# Nanobody substitutions against an anti-sigma factor antagonist

The target is an anti-sigma factor antagonist from Thermomonosporaceae, possibly just one domain of the protein.

Target sequence: MRQLTLTTRGRDGCAVISLRGELDIASADDLRRHLHAARRTHGDHLVLDLDDLEFMDSHGLSVIIGCHKAVTAGAGSLALTGARPIVRRTLQITGLDRRLSLYDTVEEATASTARTARTAPAPAPPAGEAATRPEATPA

Starting nanobody, numbered sequentially along the chain: QVQLVESGGGLVQAGGSLRLSCAASGSISSFIFIGWYRQAPGKQRELVAAIVADVYIRYADSVKGRFTLSRDNAKNTVYLQMNSLKPEDTAVYYCNVMRGDMYWGQGTQVTVSS

Backbone model:
């Protein structure tokens, strides 16, 4: 029996989450909690490294889809790397390969995400941060 | 929208066999995931057997060699043949399929007496 092992590291403005083992109904909630914690620590630009992921069931896939929706609602991103053939075919059949960013390596994913984050329009600053706070106007 | 109806559960003595069926209201040939899960009283639901990406069959270690997953696309039905049943196989068995959305049956009870 293979448990799911999850690790997170920061890289180039992204959280890189490595998945090893099996992602199924027994471990899907662990992934969900881990992703939530990674977003708090590193922000909403995520890279899932699937190089060592041997199996994924529908519950695992649902967590990934839900995470993608959550981060893109807030101008974040989710990229996947290193998917083995069975996981890659699963993504292709569902059409998620066209909705998610897929790369061969973590290096490619983090570089592309960093470029996207630098070149995307910045979210509007909080109201108190923009040019609406000129502090020098009191005469 | 897909509806799933499980059947074939019941009471059986240890060492016996049962075949579970899951009839789908639509074609099953395009699902990326077709599988069986089970939940024993007081325990978390667990994967029993699945066909993934139309070609890859996965069994839980606890049932490997005893259970066989199959399907009949013409009947839109998924089967779980359960041989050499043990009391620890006692659970409600659920059919699950996925094609974008995930669909569940209501479950069928399997009880294995010692």
């Amino acid at each position: 029996m293979r448990q799911l092992t999850l690790t997170t590291r920061g890289r180039d403005g992204c959280a890189v989450i490595s998945l090893r083992g099996e992602l199924d109904i027994a471990s899907a909630d662990d992934l969900r909690r881990h992703l939530h914690a990674a977003r708090r620590t590193h922000g909403d630009h995520l890279v899932l490294d699937l190089d060592d992921l041997e199996f994924m069931d529908s519950h695992g896939l649902s967590v990934i889809i839900g995470c993608h929706k959550a981060v893109t609602a807030g101008a974040g991103s989710l990229a996947l790397t290193g998917a083995r053939p069975i996981v890659r075919r699963t993504l292709q059949i569902t059409g998620l390969d066209r909705r998610l960013s897929l790369y061969d390596t973590v290096e490619e994913a983090t570089a592309s995400t960093a470029r996207t984050a630098r070149t995307a329009p910045a979210p509007a600053p909080p109201a108190g941060e923009a040019a609406t706070r000129p502090e020098a106007t009191p005469a | 929208q897909v509806q799933l109806v499980e059947s074939g559960g019941g009471l059986v003595q240890a060492g016996g066999s049962l075949r579970l069926s899951c009839a789908a209201s639509g074609s099953i040939s395009s699902f990326i995931f077709i599988g069986w899960y089970r939940q024993a009283p007081g325990k978390q639901r667990e994967l029993v057997a699945a066909i993934v990406a139309d070609v890859y069959i996965r069994y839980a270690d606890s049932v490997k060699g005893r259970f066989t997953l199959s399907r009949d696309n013409a009947k839109n039905t998924v089967y779980l043949q359960m041989n050499s049943l043990k009391p620890e196989d006692t659970a409600v068995y659920y059919c699950n399929v996925m094609r974008g959305d995930m669909y569940w049956g209501q479950g069928t009870q399997v009880t294995v007496s010692s």

All structures and binding effects described here are computed predictions, not measurements.

## 1. M102L

The binder's Met102, in CDR3, packs against Ser58 and His59 in a target helix. How does a candidate with leucine here compare with its parent, the best design so far?

Result: It ranks about the same, so the parent stays. Leu102 touches the same residues, which suggests that either nonpolar side chain serves.

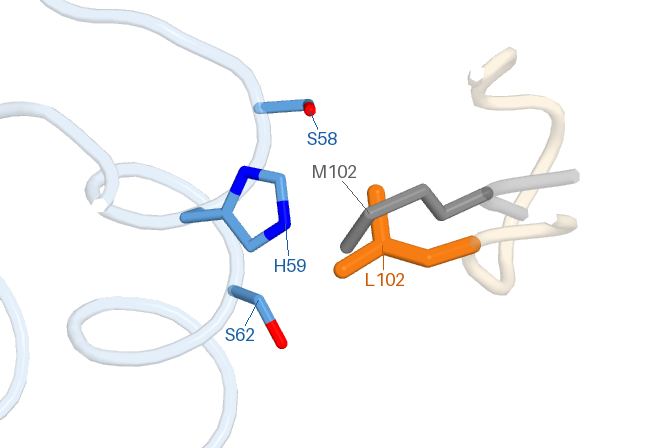
M102L near target Ser58, His59 and Ser62, with the old side chain gray, the new one orange and the target's residues blue. Each close-up shows one of several predicted models, with close polar atoms joined by dashes; the text goes by what most predictions agree on, which may be fewer bonds.

## 2. I32V + F33Q + M98H

In CDR1, Ile32 rests on the target's Ile93 and Thr94, and Phe33 on Asp57 and Ser58. Met98 in CDR3 meets target Ser58 and Leu61. What happens when all three change?

Result: The candidate ranks lower and is dropped. No reliable binding pose emerges. Shrinking or making polar several hydrophobic side chains may cost too much packing, but no single substitution can be blamed.

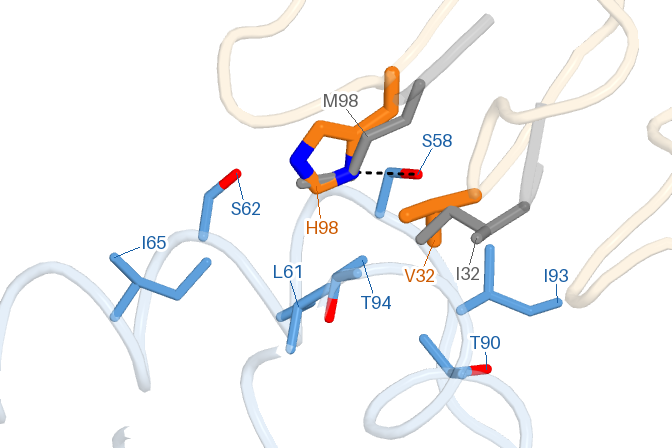
M98H and I32V with target Ser58, Leu61, Ile93 and Thr94.

## 3. V52Y

Val52 in CDR2 lies against Phe55 in a target loop. How does tyrosine fare here?

Result: It is predicted to weaken binding, and valine stays. The complex cannot be placed with confidence; the ring may be too large for this spot.

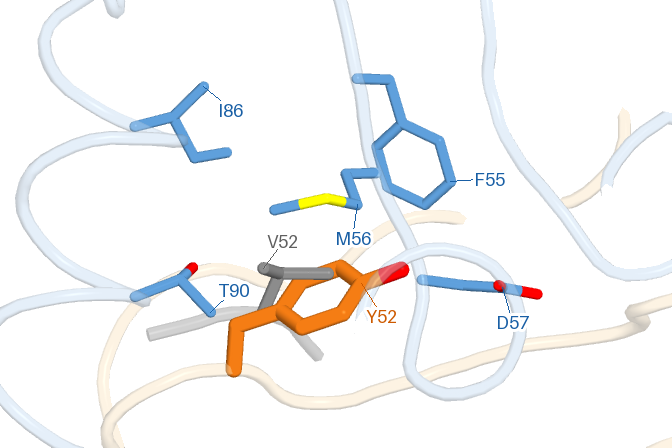
V52Y near target Phe55, Met56 and Ile86.

## 4. F33S + Y56V + M98Y

The binder's Phe33 contacts target Asp57 and Ser58, Tyr56 in CDR2 contacts Ile86, and Met98 contacts Ser58 and Leu61. What follows from removing two rings and adding another?

Result: This candidate comes out behind in the prediction and is set aside. Its pose is uncertain, so lost packing at positions 33 and 56 cannot be distinguished from crowding at 98.

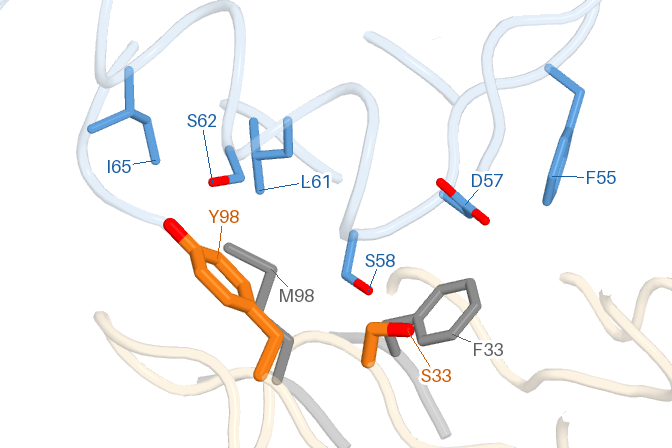
M98Y and F33S with target Asp57, Ser58 and Leu61.

## 5. M102R

The binder's Met102 still lies on target Ser58 and His59. What does a positive charge do here?

Result: The candidate ranks lower, leaving the parent in place. There is no dependable pose to inspect, but since leucine is tolerated, this patch plausibly prefers a nonpolar neighbor.

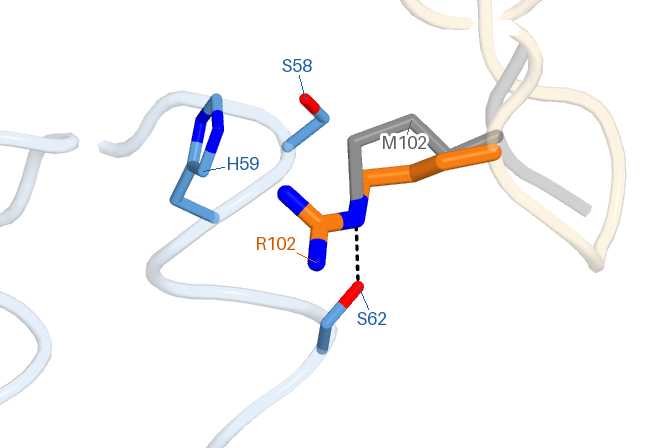
M102R beside target Ser58, His59 and Ser62.

## 6. F33Q + R58K + M102L

The binder's Phe33 packs against target Asp57 and Ser58, and Met102 against Ser58 and His59. Its Arg58, in CDR2, forms a salt bridge with target Glu22 and leans on Phe55. How does this combination compare?

Result: It ranks higher and becomes the parent. Gln33 retains the packing and adds a hydrogen bond to the backbone of target Ser58, while Lys58 and Leu102 keep their predecessors' contacts. The binder's Asn96 moves its hydrogen bond from target Ser58 to His59.

Glutamine's amide may suit this polar spot better than a phenyl ring. However, the gain belongs to the whole set, and F33Q also appears in the lower-ranked candidate 2.

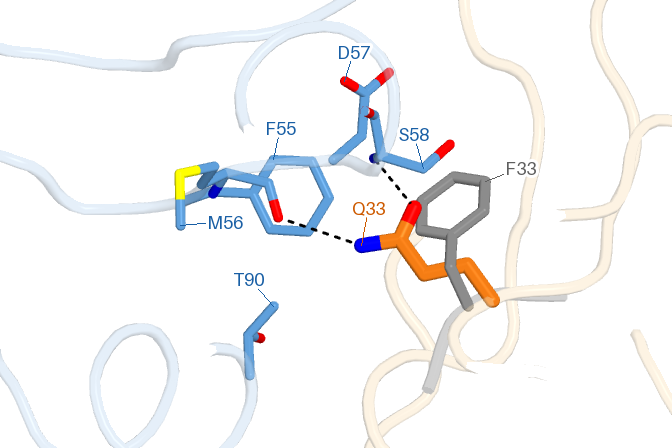
F33Q with target Phe55, Asp57 and Ser58.

## 7. M98H + R99E

In CDR3, Met98 touches the target's Ser58 and Leu61, while Arg99 has no lasting contact. What is the effect of histidine and glutamate here?

Result: The pair is predicted to strengthen binding, and both are carried forward. His98 gives up Leu61 but packs against Ser58 and hydrogen-bonds to it; Glu99 remains free of steady contact. Elsewhere, the binder's Tyr56 gains packing with target Phe55, and Leu102 loses Ser58.

The new hydrogen bond is a plausible cause, though the charge reversal could also contribute. M98H was part of candidate 2 as well, so its companions seem to matter.

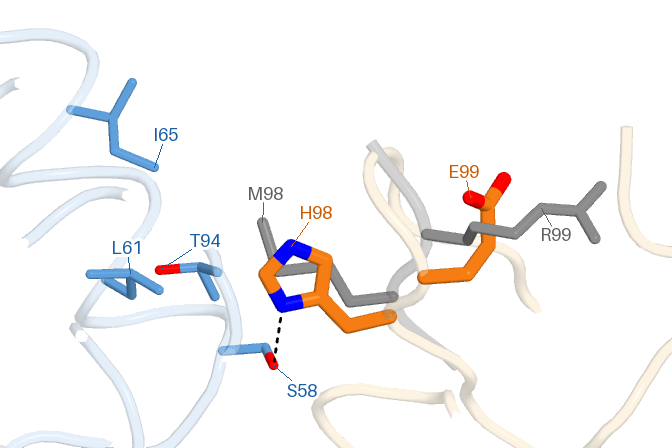
M98H and R99E with target Ser58, Leu61 and Thr94.

## 8. D54L

Asp54 in CDR2 only grazes Ile93 on a target helix. How does leucine compare?

Result: It comes out ahead in the prediction and joins the parent. Leu54 packs against Ile93. A nonpolar side chain probably covers this hydrophobic residue better than a carboxylate, which is costly to shield from water.

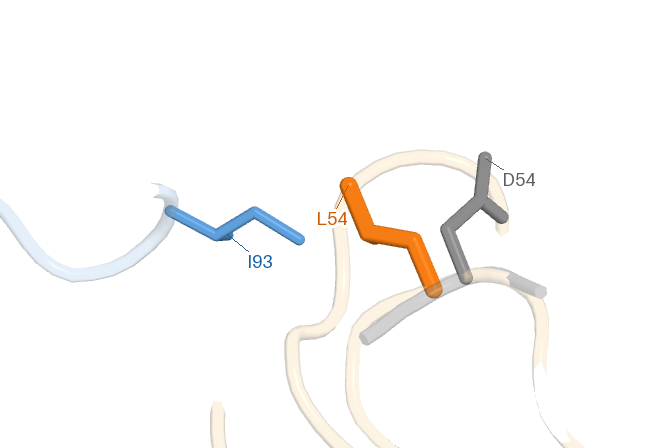
D54L beside target Ile93.

## 9. V55T

Val55 in CDR2 just brushes the target's Arg89. What happens with threonine, similar in shape but bearing a hydroxyl?

Result: The candidate ranks higher and is the new parent. Thr55 makes no steady contact with the target, so contacts do not explain the gain. A polar group may simply be more comfortable if the position faces water.

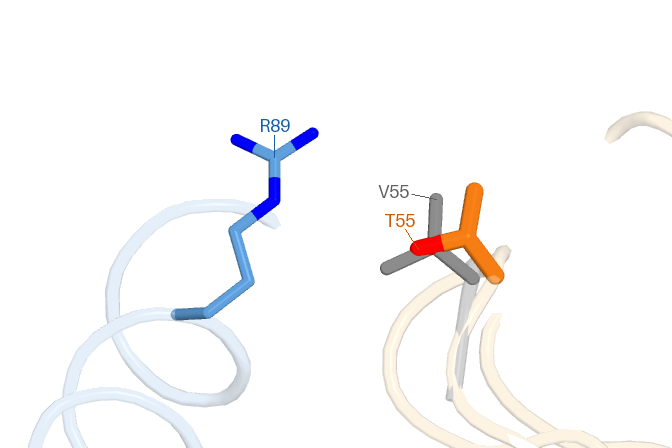
V55T near target Arg89.

## 10. L102Q

The binder's Leu102 now packs against target His59. How does glutamine fare in its place?

Result: Binding is predicted to weaken, so leucine stays. Gln102 hydrogen-bonds to target Ser58, but the packing on His59 disappears, as does the bond from the binder's His98 to Ser58. The new bond seems to displace an existing one while sacrificing nonpolar contact.

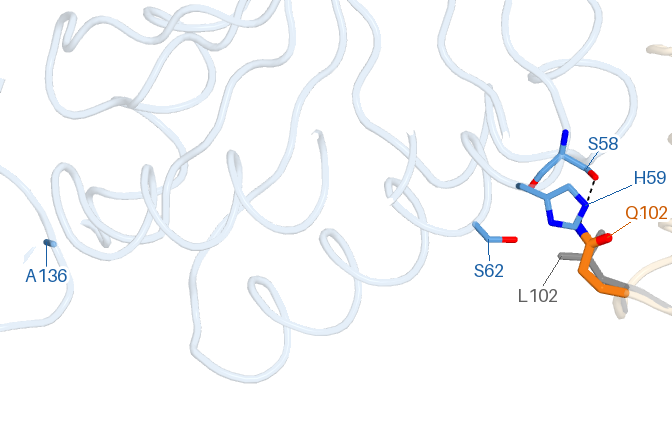
L102Q with target Ser58, His59 and Ser62.

## 11. G100D + D101G

Neither Gly100 nor Asp101 in CDR3 holds a steady contact with the target. What does swapping them do?

Result: The ranking is essentially unchanged, and the parent is retained. The new residues also lack stable contacts, so moving the charge one place appears to matter little.

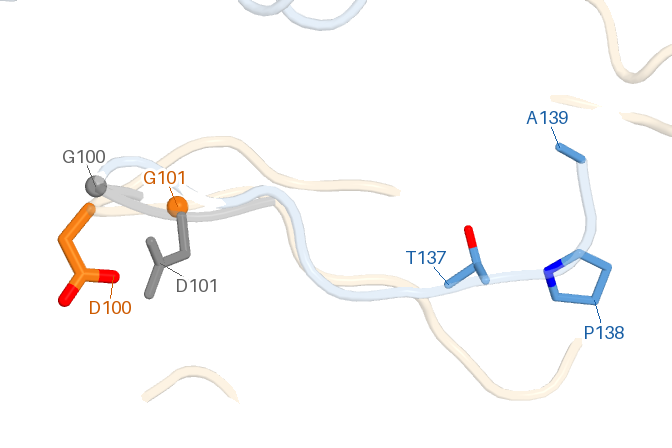
D101G and G100D with target Thr137, Pro138 and Ala139.

## 12. K58M + N96Y + L102P

The binder's Lys58 pairs with target Glu22 and packs against Phe55. In CDR3, Asn96 hydrogen-bonds to target His59 and Leu102 rests on it. How does replacing all three turn out?

Result: The candidate ranks far lower and is discarded, with no trustworthy pose. Methionine cannot form the salt bridge, tyrosine is much bulkier than asparagine, and proline constrains the backbone. Any of these could contribute.

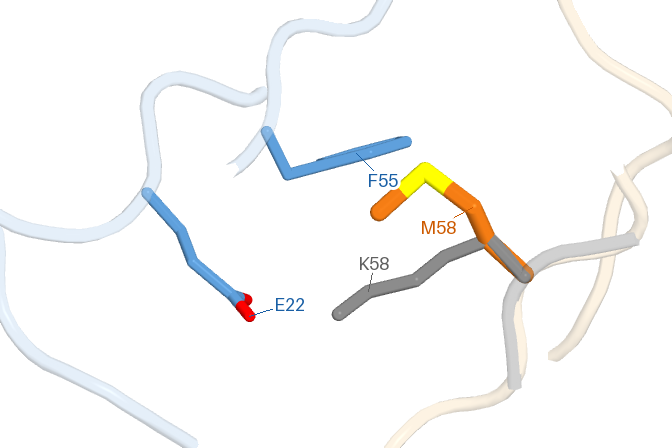
K58M near target Glu22 and Phe55, with the variant overlaid on the earlier design's pose.

## 13. A53W

Ala53 in CDR2 sits against Arg89 on a target helix. What does the largest side chain do here?

Result: Tryptophan is predicted to weaken binding greatly and is not kept. Trp53 packs against target Met56, Asp57, Ser58, Leu61, Ile86 and Thr90, and hydrogen-bonds to Thr90 and the Met56 backbone, but it leaves Arg89.

These abundant contacts do not explain the drop. The ring may be wedged in at the cost of strain, a reminder that more contact need not mean a better fit.

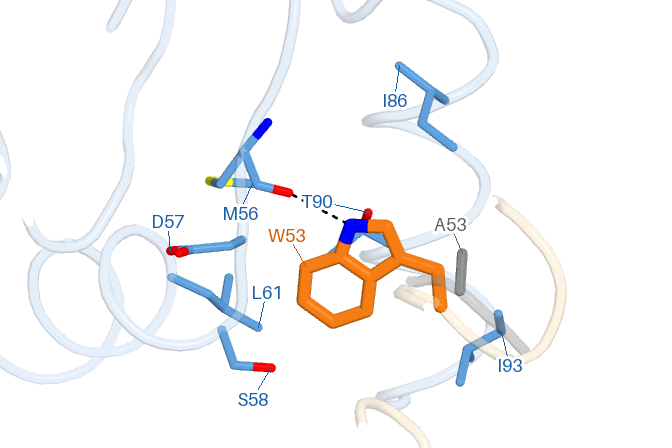
A53W among target Met56, Asp57, Ser58, Leu61, Ile86 and Thr90.

## 14. V52Y

The binder's Val52 still packs against target Phe55, but the parent has changed since candidate 3. How does tyrosine fare in this setting?

Result: It comes out far behind in the prediction, and valine stays. Tyr52 reaches target Phe55 and Ile86, but the binder's Ala53 loses Arg89 and its Tyr56 loses Phe55. The ring apparently pushes its neighbors off their partners, which would fit both tests of this substitution.

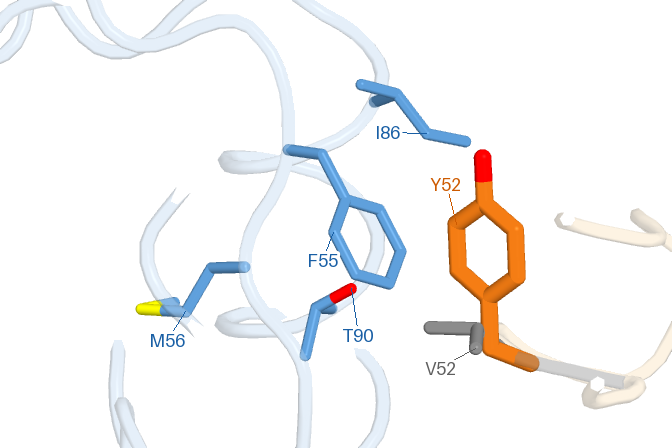
V52Y with target Phe55, Met56, Ile86 and Thr90.

## 15. A53G

The binder's Ala53 contacts target Arg89. What happens without its methyl group?

Result: The candidate ranks lower, so alanine remains. Gly53 only skims target Arg89, Thr90 and Ile93, and may also loosen the loop. Taken with the tryptophan result, this suggests a site that wants a small side chain.

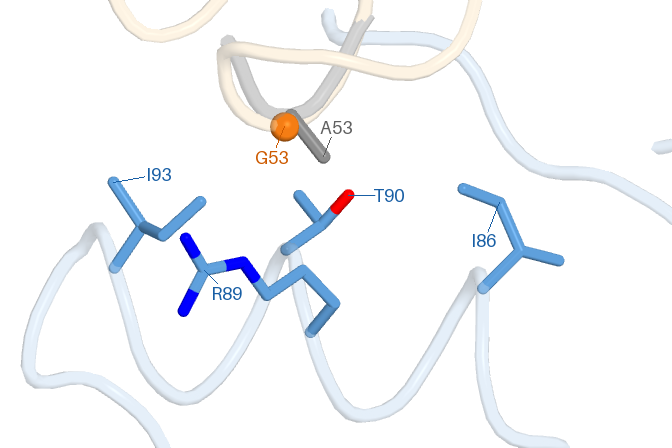
A53G near target Arg89, Thr90 and Ile93.

## 16. H98M + G100A + D101G

In CDR3, His98 packs against target Ser58 and hydrogen-bonds to it, while Gly100 and Asp101 have no persistent contacts. How does this set compare with the parent?

Result: It ranks much lower and is dropped. Met98 packs against target Ser58 and Leu61 without the hydrogen bond, and Ala100 and Gly101 make no steady contact. The missing bond is the likeliest cause, consistent with candidates 7 and 10, but the other substitutions could alter the loop's shape.

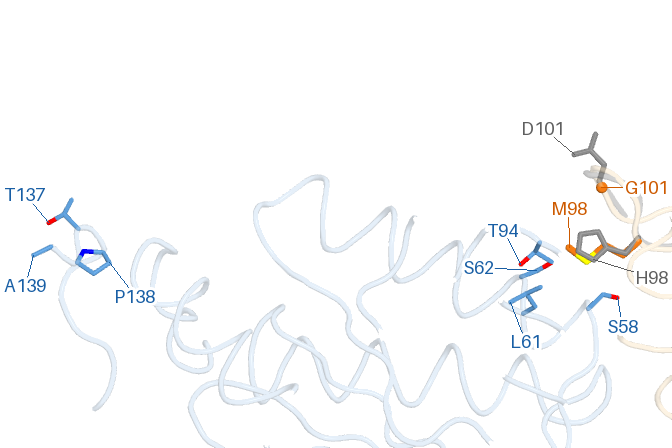
H98M and D101G with target Ser58, Leu61, Thr137 and Pro138.

## 17. K58E

The binder's Lys58 forms a salt bridge with target Glu22 and lies against Phe55. What does reversing its charge do?

Result: A large weakening of binding is predicted, and lysine stays. No confident placement is found. Glutamate would probably repel Glu22, whereas both arginine and lysine can pair with it.

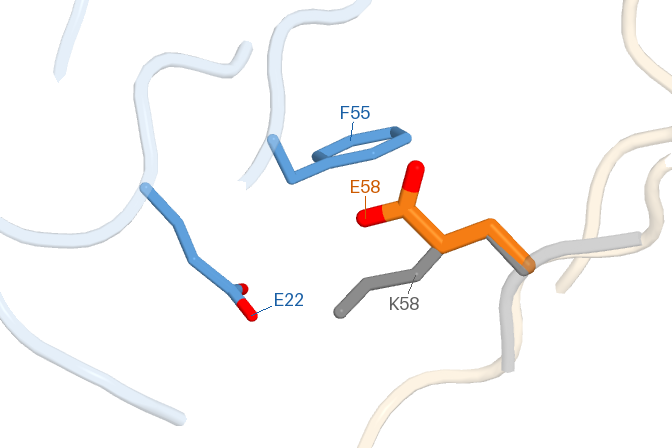
K58E near target Glu22 and Phe55, with the variant overlaid on the earlier design's pose.

## The best design

Candidate 9 is the best overall, carrying F33Q + D54L + V55T + R58K + M98H + R99E + M102L. It ranks far higher than the starting nanobody, and its interface is predicted with confidence.

Final sequence: QVQLVESGGGLVQAGGSLRLSCAASGSISSFIQIGWYRQAPGKQRELVAAIVALTYIKYADSVKGRFTLSRDNAKNTVYLQMNSLKPEDTAVYYCNVHEGDLYWGQGTQVTVSS

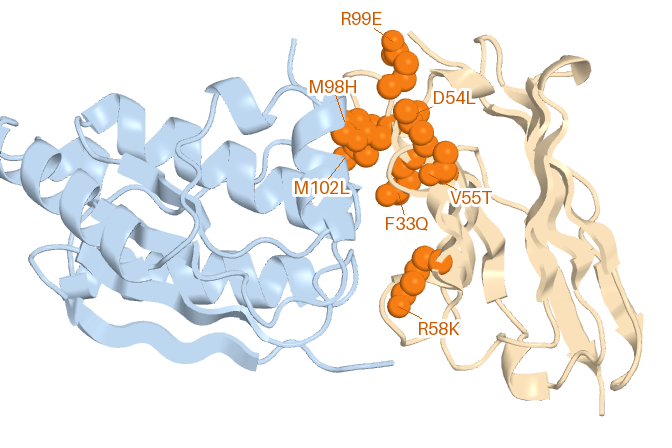
The whole final complex, with the target pale blue, the binder pale orange and the side chains that differ from the start as orange spheres.

## What this target wants from a binder

Around the target's Ser58 and His59, the predictions favor hydrogen-bonding partners flanked by nonpolar packing. The binder's Gln33 and His98 bond to Ser58, though neither was tested alone. Asn96 bonds to His59, and Leu102 covers it.

At the target's Glu22 and Phe55, they favor a positive side chain at binder position 58 and compact Val52, with Leu47 and Tyr56 also packing on Phe55. Along the helix from Ile86 to Thr94, the binder's Tyr56 meets Ile86, small Ala53 meets Arg89, hydrophobic Leu54 covers Ile93 and Ile32 touches Thr94. Threonine is preferred to valine at binder position 55, without an evident contact.

The framework contributes too, although it was never varied. Tyr37, Arg45 and Trp104 pack against target Ile25, Tyr37 and Trp104 also meet His59, and Tyr37 and Gln44 hydrogen-bond to Asp57 and the Ala26 backbone, respectively.

The predictions disfavor bulky rings at binder positions 52 and 53, glycine at 53, a negative charge at 58, and arginine or glutamine at 102. They also argue against adding contacts that displace those of neighboring residues.